# Redesigning a nanobody against a DUF433 protein

The target is a DUF433 domain-containing protein from Cyanophyceae.

Target sequence: MKRDSNMARLSDRTADACIAGTRIPVWVLVNARSNLGISESQLLYDYPTLTAIDLANAWIYAQVNPEEIATAIQENEAD

Starting nanobody, numbered sequentially along the chain: QLQLVESGGGLVQAGGSLRLSCTASGFTGSMGWFRQGPGKEREFVASIRWSGGSTYYADSVKGRFTISRDNAKNTLYLQMNSLKSEDTAVYYCAASRLSLRTLIDYSDLYGYWGKGTRVTVSS

Structure prediction before any mutation:
Amino acid sequence: MKRDSNMARLSDRTADACIAGTRIPVWVLVNARSNLGISESQLLYDYPTLTAIDLANAWIYAQVNPEEIATAIQENEAD
Amino acid sequence: QLQLVESGGGLVQAGGSLRLSCTASGFTGSMGWFRQGPGKEREFVASIRWSGGSTYYADSVKGRFTISRDNAKNTLYLQMNSLKSEDTAVYYCAASRLSLRTLIDYSDLYGYWGKGTRVTVSS
Repeated sequence: MKRDSNMARLSDRTADACIAGTRIPVWVLVNARSNLGISESQLLYDYPTLTAIDLANAWIYAQVNPEEIATAIQENEAD
Repeated sequence: QLQLVESGGGLVQAGGSLRLSCTASGFTGSMGWFRQGPGKEREFVASIRWSGGSTYYADSVKGRFTISRDNAKNTLYLQMNSLKSEDTAVYYCAASRLSLRTLIDYSDLYGYWGKGTRVTVSS
């Protein structure tokens, strides 16, 4: 799943699943779409290193790992 | 789309001060400063969250630089004191729609970037 969807952990130390070749975590993209209402076209504009295929792979990852993604979003929102 | 315009760069002698400004055209959840020296990778300098105003600094600038924002003017500031030659860089204003508390030094998480303002510190 992670291997199949171009997800990776970068050589930088992060716990979060990221789009391979970037340091953009899947939870960032999910939070933007689901909680902030940012469209897919807006995401591609906001993060020009991403492709539509990267977004599709991020959505599949989130469908398979919903608790991981929800926890990461909640952790970033904590003060 | 959200645009960021930096100003305030220039030539200054070591030990001097400069104040950088960055005006945003709309709402941001986090704003920050990154810099890139000649032949170096871009590095994190400082960031500030919209909510609560929490600030974060790279170790190399703590105590010398102060980040602040004026939400009424949509403007981010970086007050740079006790400048050193290693502070010479192009300084970029960056923003995210998210109010980042973690991974604040990951440039990939800032989707909006200014064109940069050059700071040269002479000895």

All structures here, and all judgments of whether a change helps, harms or preserves binding, are computed rather than measured.

## L100I and L109A

In the predictions, the L100I/L109A variant looks like a worse binder than the starting design, which remains the running best. Originally, binder L109 rests against target V28, while binder L100 only grazes target N76. The variant cannot be placed reliably on the target. Shortening L109 plausibly removes a hydrophobic contact, but either change could be responsible.

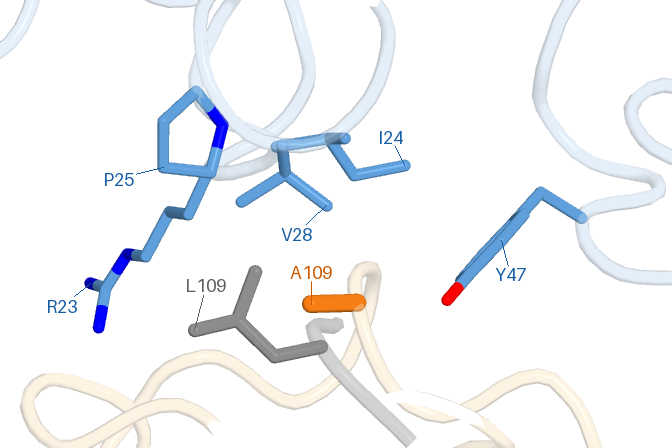
L109A near target I24, V28 and Y47, with the old side chain gray, the new one orange and target residues blue. Throughout, dashed lines are the polar contacts of just the one model drawn; the text follows the consensus of the predictions, so the two can differ.

## R97F

The computed verdict on R97F is reduced binding. Binder R97 lies against target I38 and forms a salt bridge with target D46. Phenylalanine offers nonpolar surface but no charge, which may explain why no convincing complex emerges.

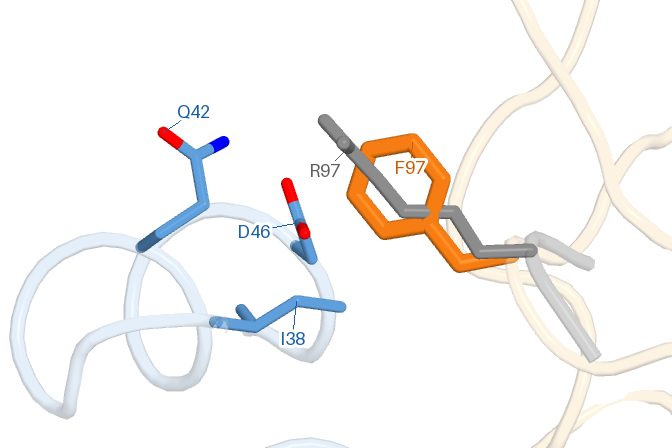
R97F beside target I38, Q42 and D46.

## Y106S

Introducing Y106S decreases the predicted affinity. Binder Y106 leans on target R23, and with serine the binding arrangement becomes uncertain. An aromatic ring gives arginine a broad face to lie on, which serine is probably too small to replace.

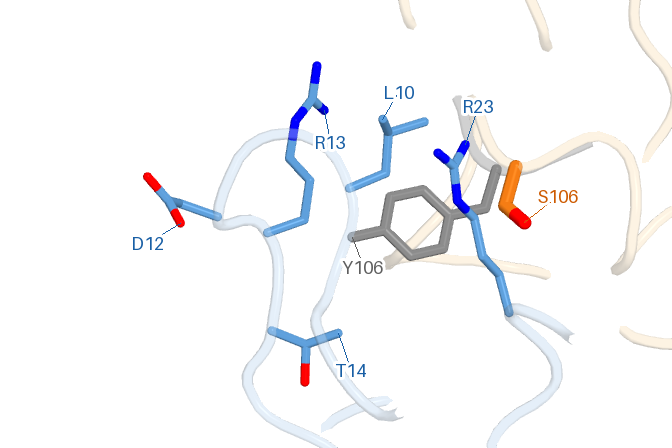
Y106S with target L10, R13 and R23.

## L98T

L98T leaves predicted binding about the same and is not kept. Leucine sits against target V28 and L36, whereas threonine only brushes these and target W27, N31 and N76. The close leucine contacts thus seem dispensable in this design.

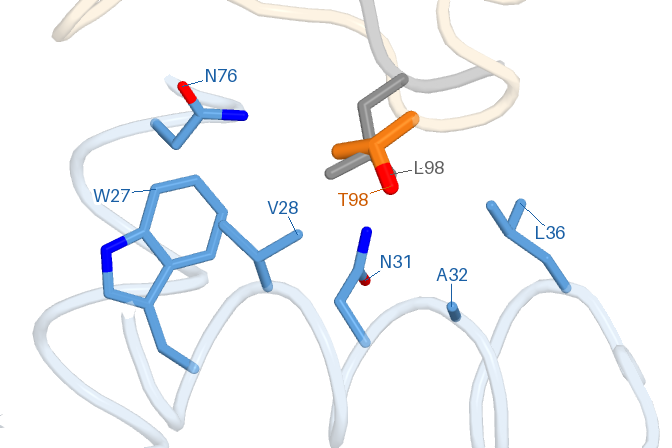
L98T among target W27, V28, N31 and L36.

## R49N, Y106N and G111L

As modelled, the R49N/Y106N/G111L variant looks like a worse binder than the running best, and its placement is unreliable. It gives up the charge that pairs binder R49 with target D79 and the ring that meets target R23, while adding bulk near target D46. Any of the three could contribute.

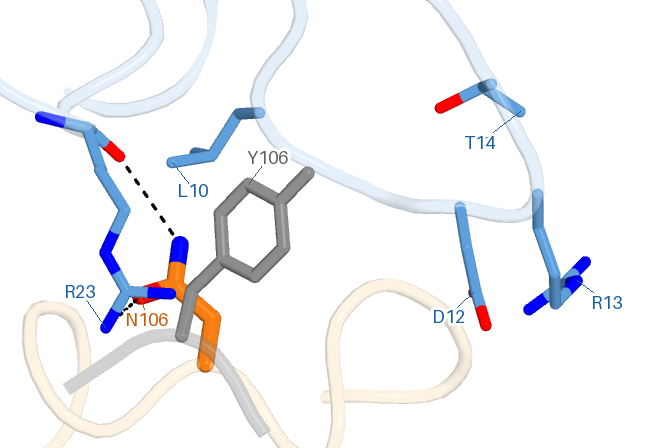
Y106N with target L10, R13 and R23.

## S96K, S107D and D108S

The predicted verdict on S96K, S107D and D108S is greatly reduced binding. Binder D108 hydrogen-bonds to the backbone of target R23 and contacts target R23 and I24. Binder S96 and S107 merely skim target Y47 and R23, respectively. Replacing D108 is a plausible cause, but the variant has no dependable bound structure, and the new charges may also matter.

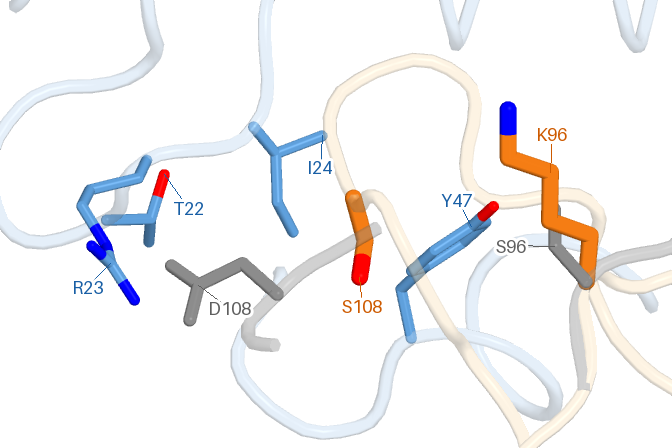
D108S and S96K laid onto the earlier design's pose, near target R23, I24 and Y47.

## R97G, L100F and R101K

Introducing R97G, L100F and R101K lowers the expected affinity and leaves the docking uncertain. Glycine cannot keep the salt bridge to target D46, and lysine may not reproduce the hydrogen bonds from binder R101 to the backbone of target E75 and A78. Phenylalanine also adds bulk near target N76.

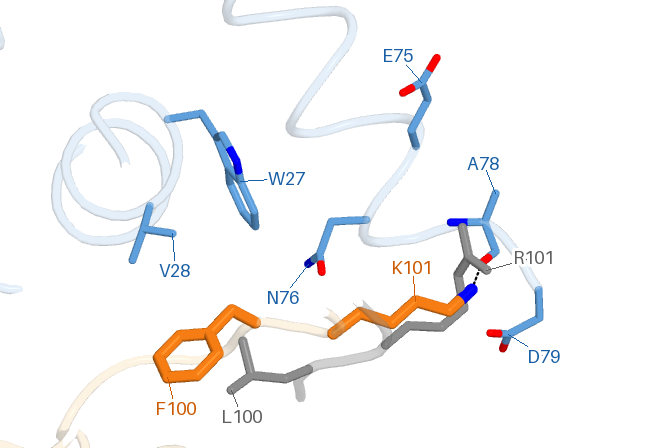
R101K and L100F near target E75, N76 and A78.

## D108Y and G111A

Together, D108Y and G111A strengthen predicted binding, and this variant becomes the running best. Binder Y108 keeps the hydrogen bond to the backbone of target R23. Binder A111 fits against target D46 and Y47, where glycine hardly reached D46, so its methyl group may fill a small gap.

Elsewhere, binder L109 and Y112 gain hydrogen bonds to target Y47 and Q42, respectively, while binder R49 loses its salt bridge to target D79. Neither change can be credited alone.

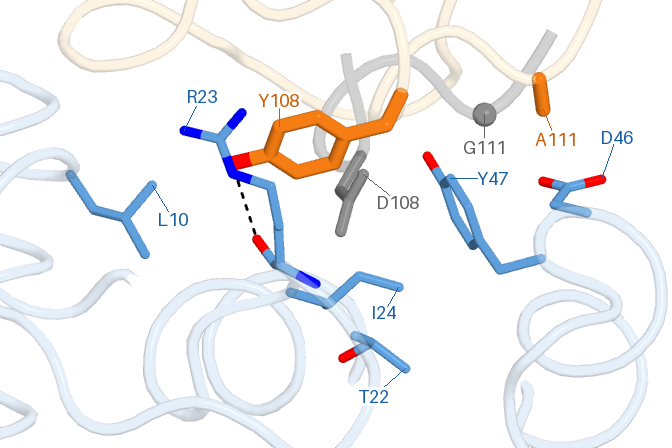
D108Y and G111A with target R23, D46 and Y47.

## R49Q and Y106W

The R49Q/Y106W variant is predicted to be a worse binder than the running best. There, binder R49 forms a salt bridge with target E77 and hydrogen-bonds to the backbone of target N76; glutamine makes no lasting contact. The binder also shifts, with W106 meeting target R13 and P25 where tyrosine met L10 and R23. Both the lost charge and the larger ring could be costly.

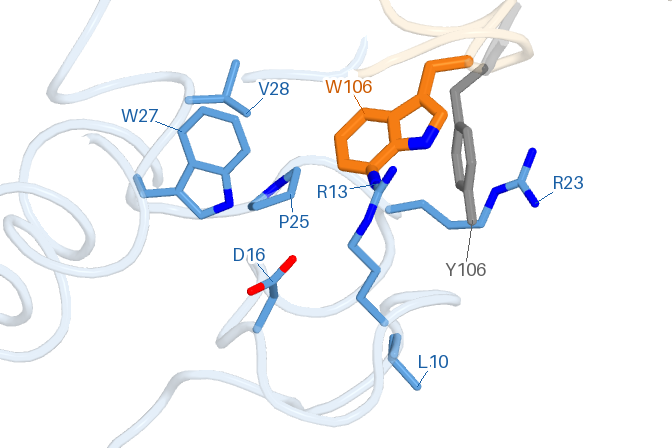
Y106W with target L10, R13, R23 and P25.

## S99G

The computed verdict on S99G is reduced binding. The backbone hydrogen bond to target N76 survives. Binder R97 loses contact with target Q42, but binder R49 and S54 gain interactions with target D79. The contacts give no clear explanation, though glycine may make the loop too flexible.

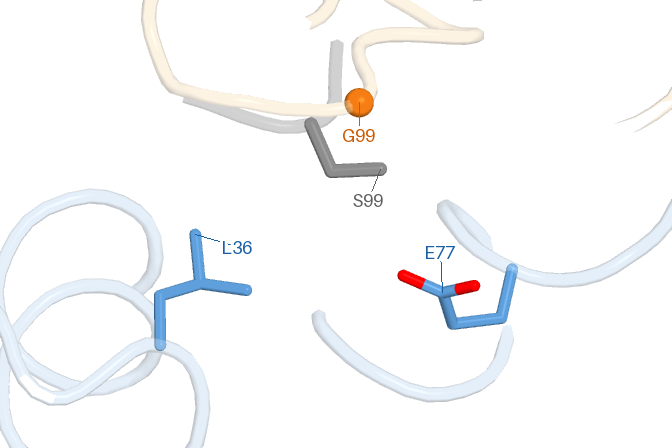
S99G near target L36 and E77.

## L100T, Y106W and Y112H

Introducing L100T, Y106W and Y112H sharply decreases predicted affinity, and no trustworthy complex results. Binder Y112 hydrogen-bonds to target Q42 and D46, which the shorter histidine may fail to reach. That effect cannot be separated from enlarging the ring beside target L10 and R23 or altering the light contact with target N76.

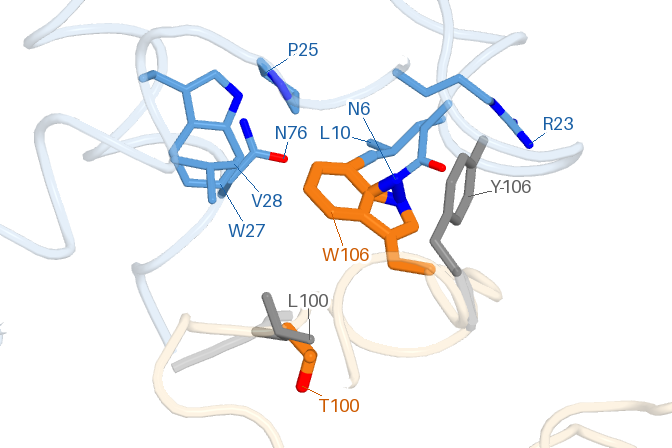
Y106W and L100T with target L10, R23 and N76.

## G52S

G52S leaves modelled binding essentially unchanged, so the running best stands. Glycine has no persistent target contact, and serine only just reaches target D79, apparently adding little. Binder L109 meanwhile loses contact with target I24.

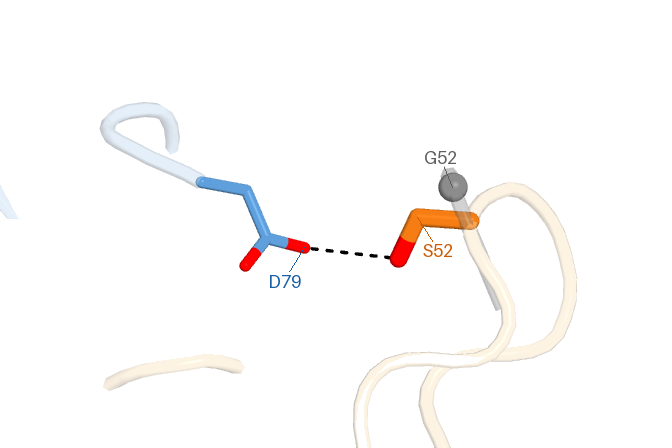
G52S near target D79.

## T102M

The T102M variant looks like a worse binder than the running best in the predictions. Binder T102 touches target E75 and hydrogen-bonds to target N76 through both backbone and side chain. Methionine retains none of this, suggesting that a small polar residue suits the site better.

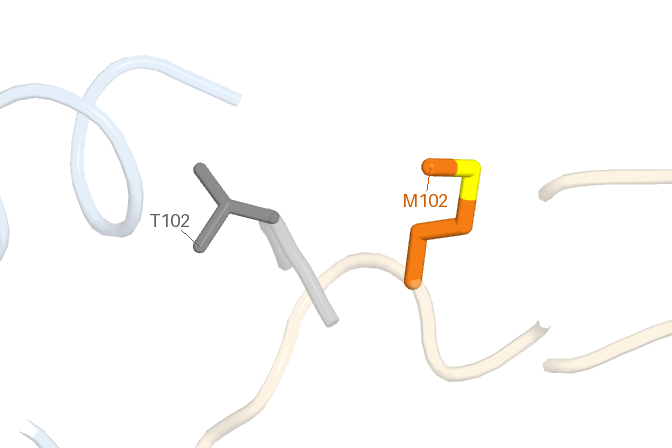
T102M, with the old binder laid onto the new pose and no target residue close enough to draw.

## S30T

The predicted verdict on S30T is improved binding, and the change joins the running best. Neither serine nor threonine makes a stable contact with the target, so the contacts do not explain the gain.

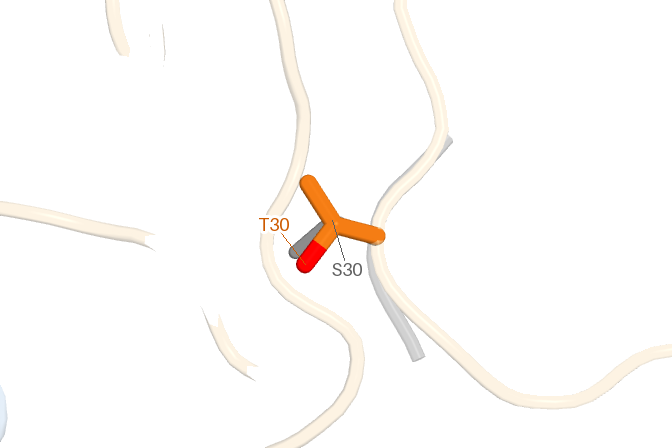
S30T, with no target residue close enough to draw.

## R97L and D105E

Introducing R97L and D105E greatly lowers the expected affinity, leaving no well-defined binding mode. Two salt bridges are at stake: binder R97 with target D46, and binder D105 with target R13. Leucine cannot form the first, and the extra length of glutamate may disturb the second.

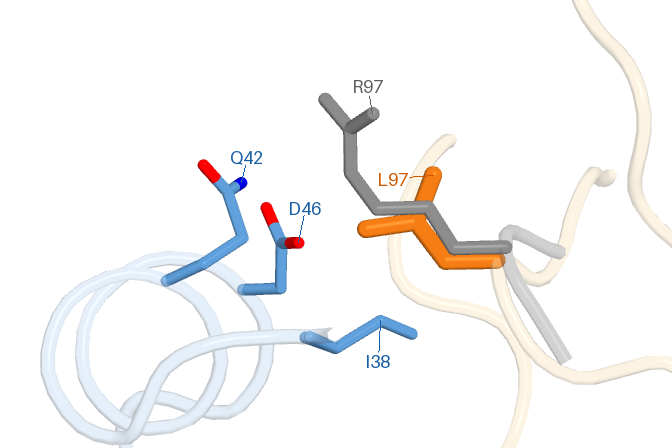
R97L beside target I38, Q42 and D46.

## G29S, G52S and L103Y

G29S, G52S and L103Y together strengthen predicted binding, and all are carried forward. Binder Y103 retains leucine's contacts with target L10, P25 and W27 and adds hydrogen bonds to target T14 and D16. Tyrosine seems well suited to this hydrophobic patch with a polar rim.

Where the glycines had no lasting contacts, binder S52 hydrogen-bonds to target D79 and binder S29 grazes target L36. G52S was neutral on its own earlier, but each change's share here is unknown.

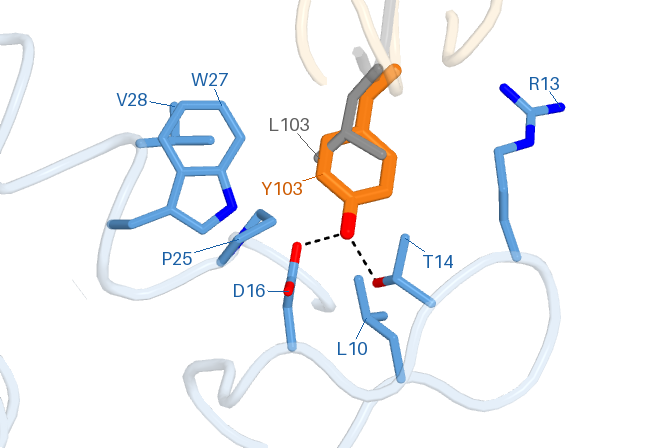
L103Y among target L10, T14, D16, P25 and W27.

## S52G and Y108V

As modelled, the S52G/Y108V variant looks like a worse binder than the running best. Glycine gives up the hydrogen bond to target D79. Valine contacts target I24 instead of R23 and loses the bond to the R23 backbone. New packing elsewhere apparently fails to compensate.

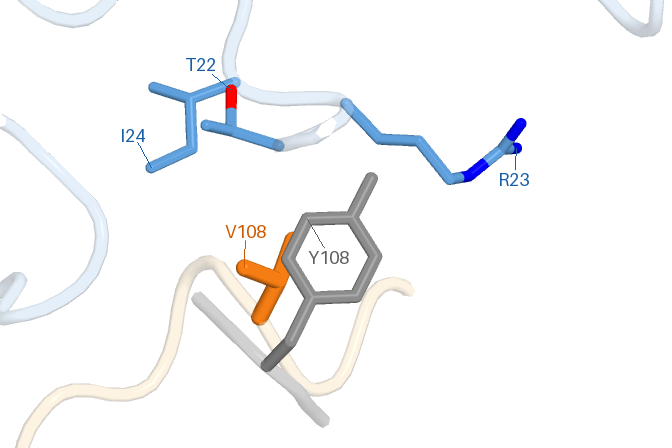
Y108V with target T22, R23 and I24.

## L98I

The computed verdict on L98I is greatly reduced binding. Isoleucine keeps contact with target V28 but trades target Y47 for A32. Nearby, binder S96 loses its hydrogen bond to target Y47, and binder R97 its salt bridge to target D46. Isoleucine's shape may displace these neighbours. Branching near the backbone is not a sufficient explanation, since threonine shares it and was tolerated in the starting design.

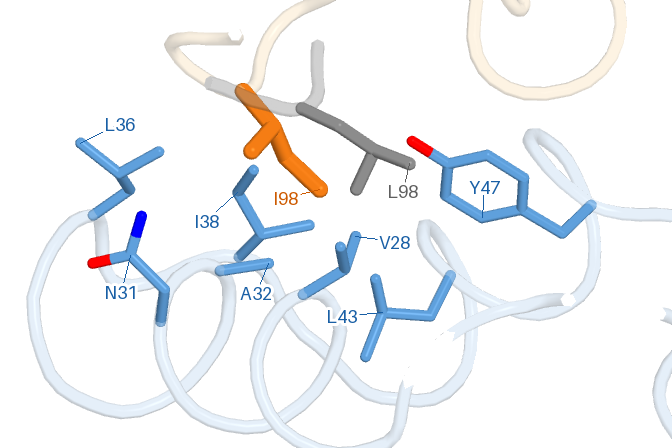
L98I among target V28, A32 and Y47.

## L98D, S99P and Y103F

Introducing L98D, S99P and Y103F sharply decreases predicted affinity, and the variant finds no reliable fit. Aspartate brings charge to a site that meets target V28 and Y47. Proline constrains a position that hydrogen-bonds to target N76 and E77, and phenylalanine lacks a hydroxyl for target T14 and D16. Each could contribute to the loss.

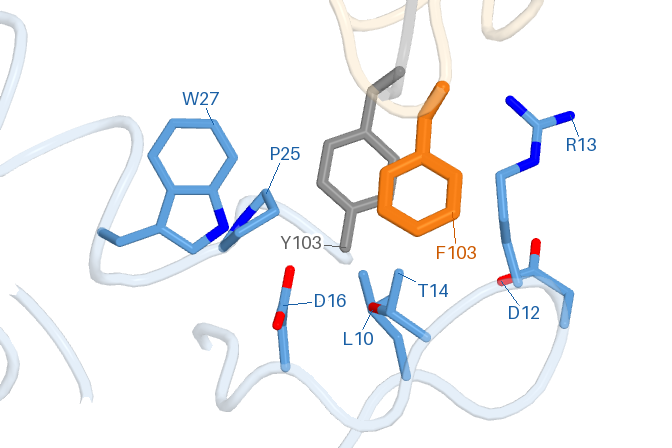
Y103F laid onto the earlier design's pose, near target T14, D16 and W27.

## The resulting design

The best design overall carries G29S, S30T, G52S, L103Y, D108Y and G111A. It is predicted to bind far better than the starting design, with moderate confidence in the modelled interface.

Final sequence: QLQLVESGGGLVQAGGSLRLSCTASGFTSTMGWFRQGPGKEREFVASIRWSSGSTYYADSVKGRFTISRDNAKNTLYLQMNSLKSEDTAVYYCAASRLSLRTYIDYSYLYAYWGKGTRVTVSS

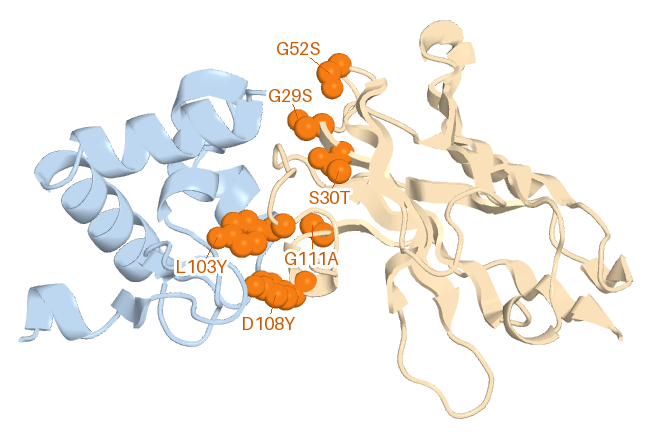
The final complex, with the target pale blue, the binder pale orange and the changed side chains as orange spheres.

## What this target wants from a binder

The predictions favor an interface carried mainly by binder residues 96 to 112. Charges are complementary: binder R97 meets target D46, binder D105 meets target R13, and binder R49 and R101 meet the target's acidic tail, where binder S52 adds a hydrogen bond.

They also favor tyrosines at binder positions 103, 106, 108 and 112, each combining packing with hydrogen bonding. Small hydroxyl side chains suit 99 and 102, and the best design has leucines at 98 and 109 and alanine at 111. Threonine is preferred at 30, for no evident reason. Support for several of these choices, including Y103, Y108 and A111, comes only from combined changes.

The clearest things to avoid, each predicted to weaken binding on its own, are trading the charge of R97 for a nonpolar ring, shrinking Y106 to serine, and placing glycine at 99, methionine at 102 or, above all, isoleucine at 98.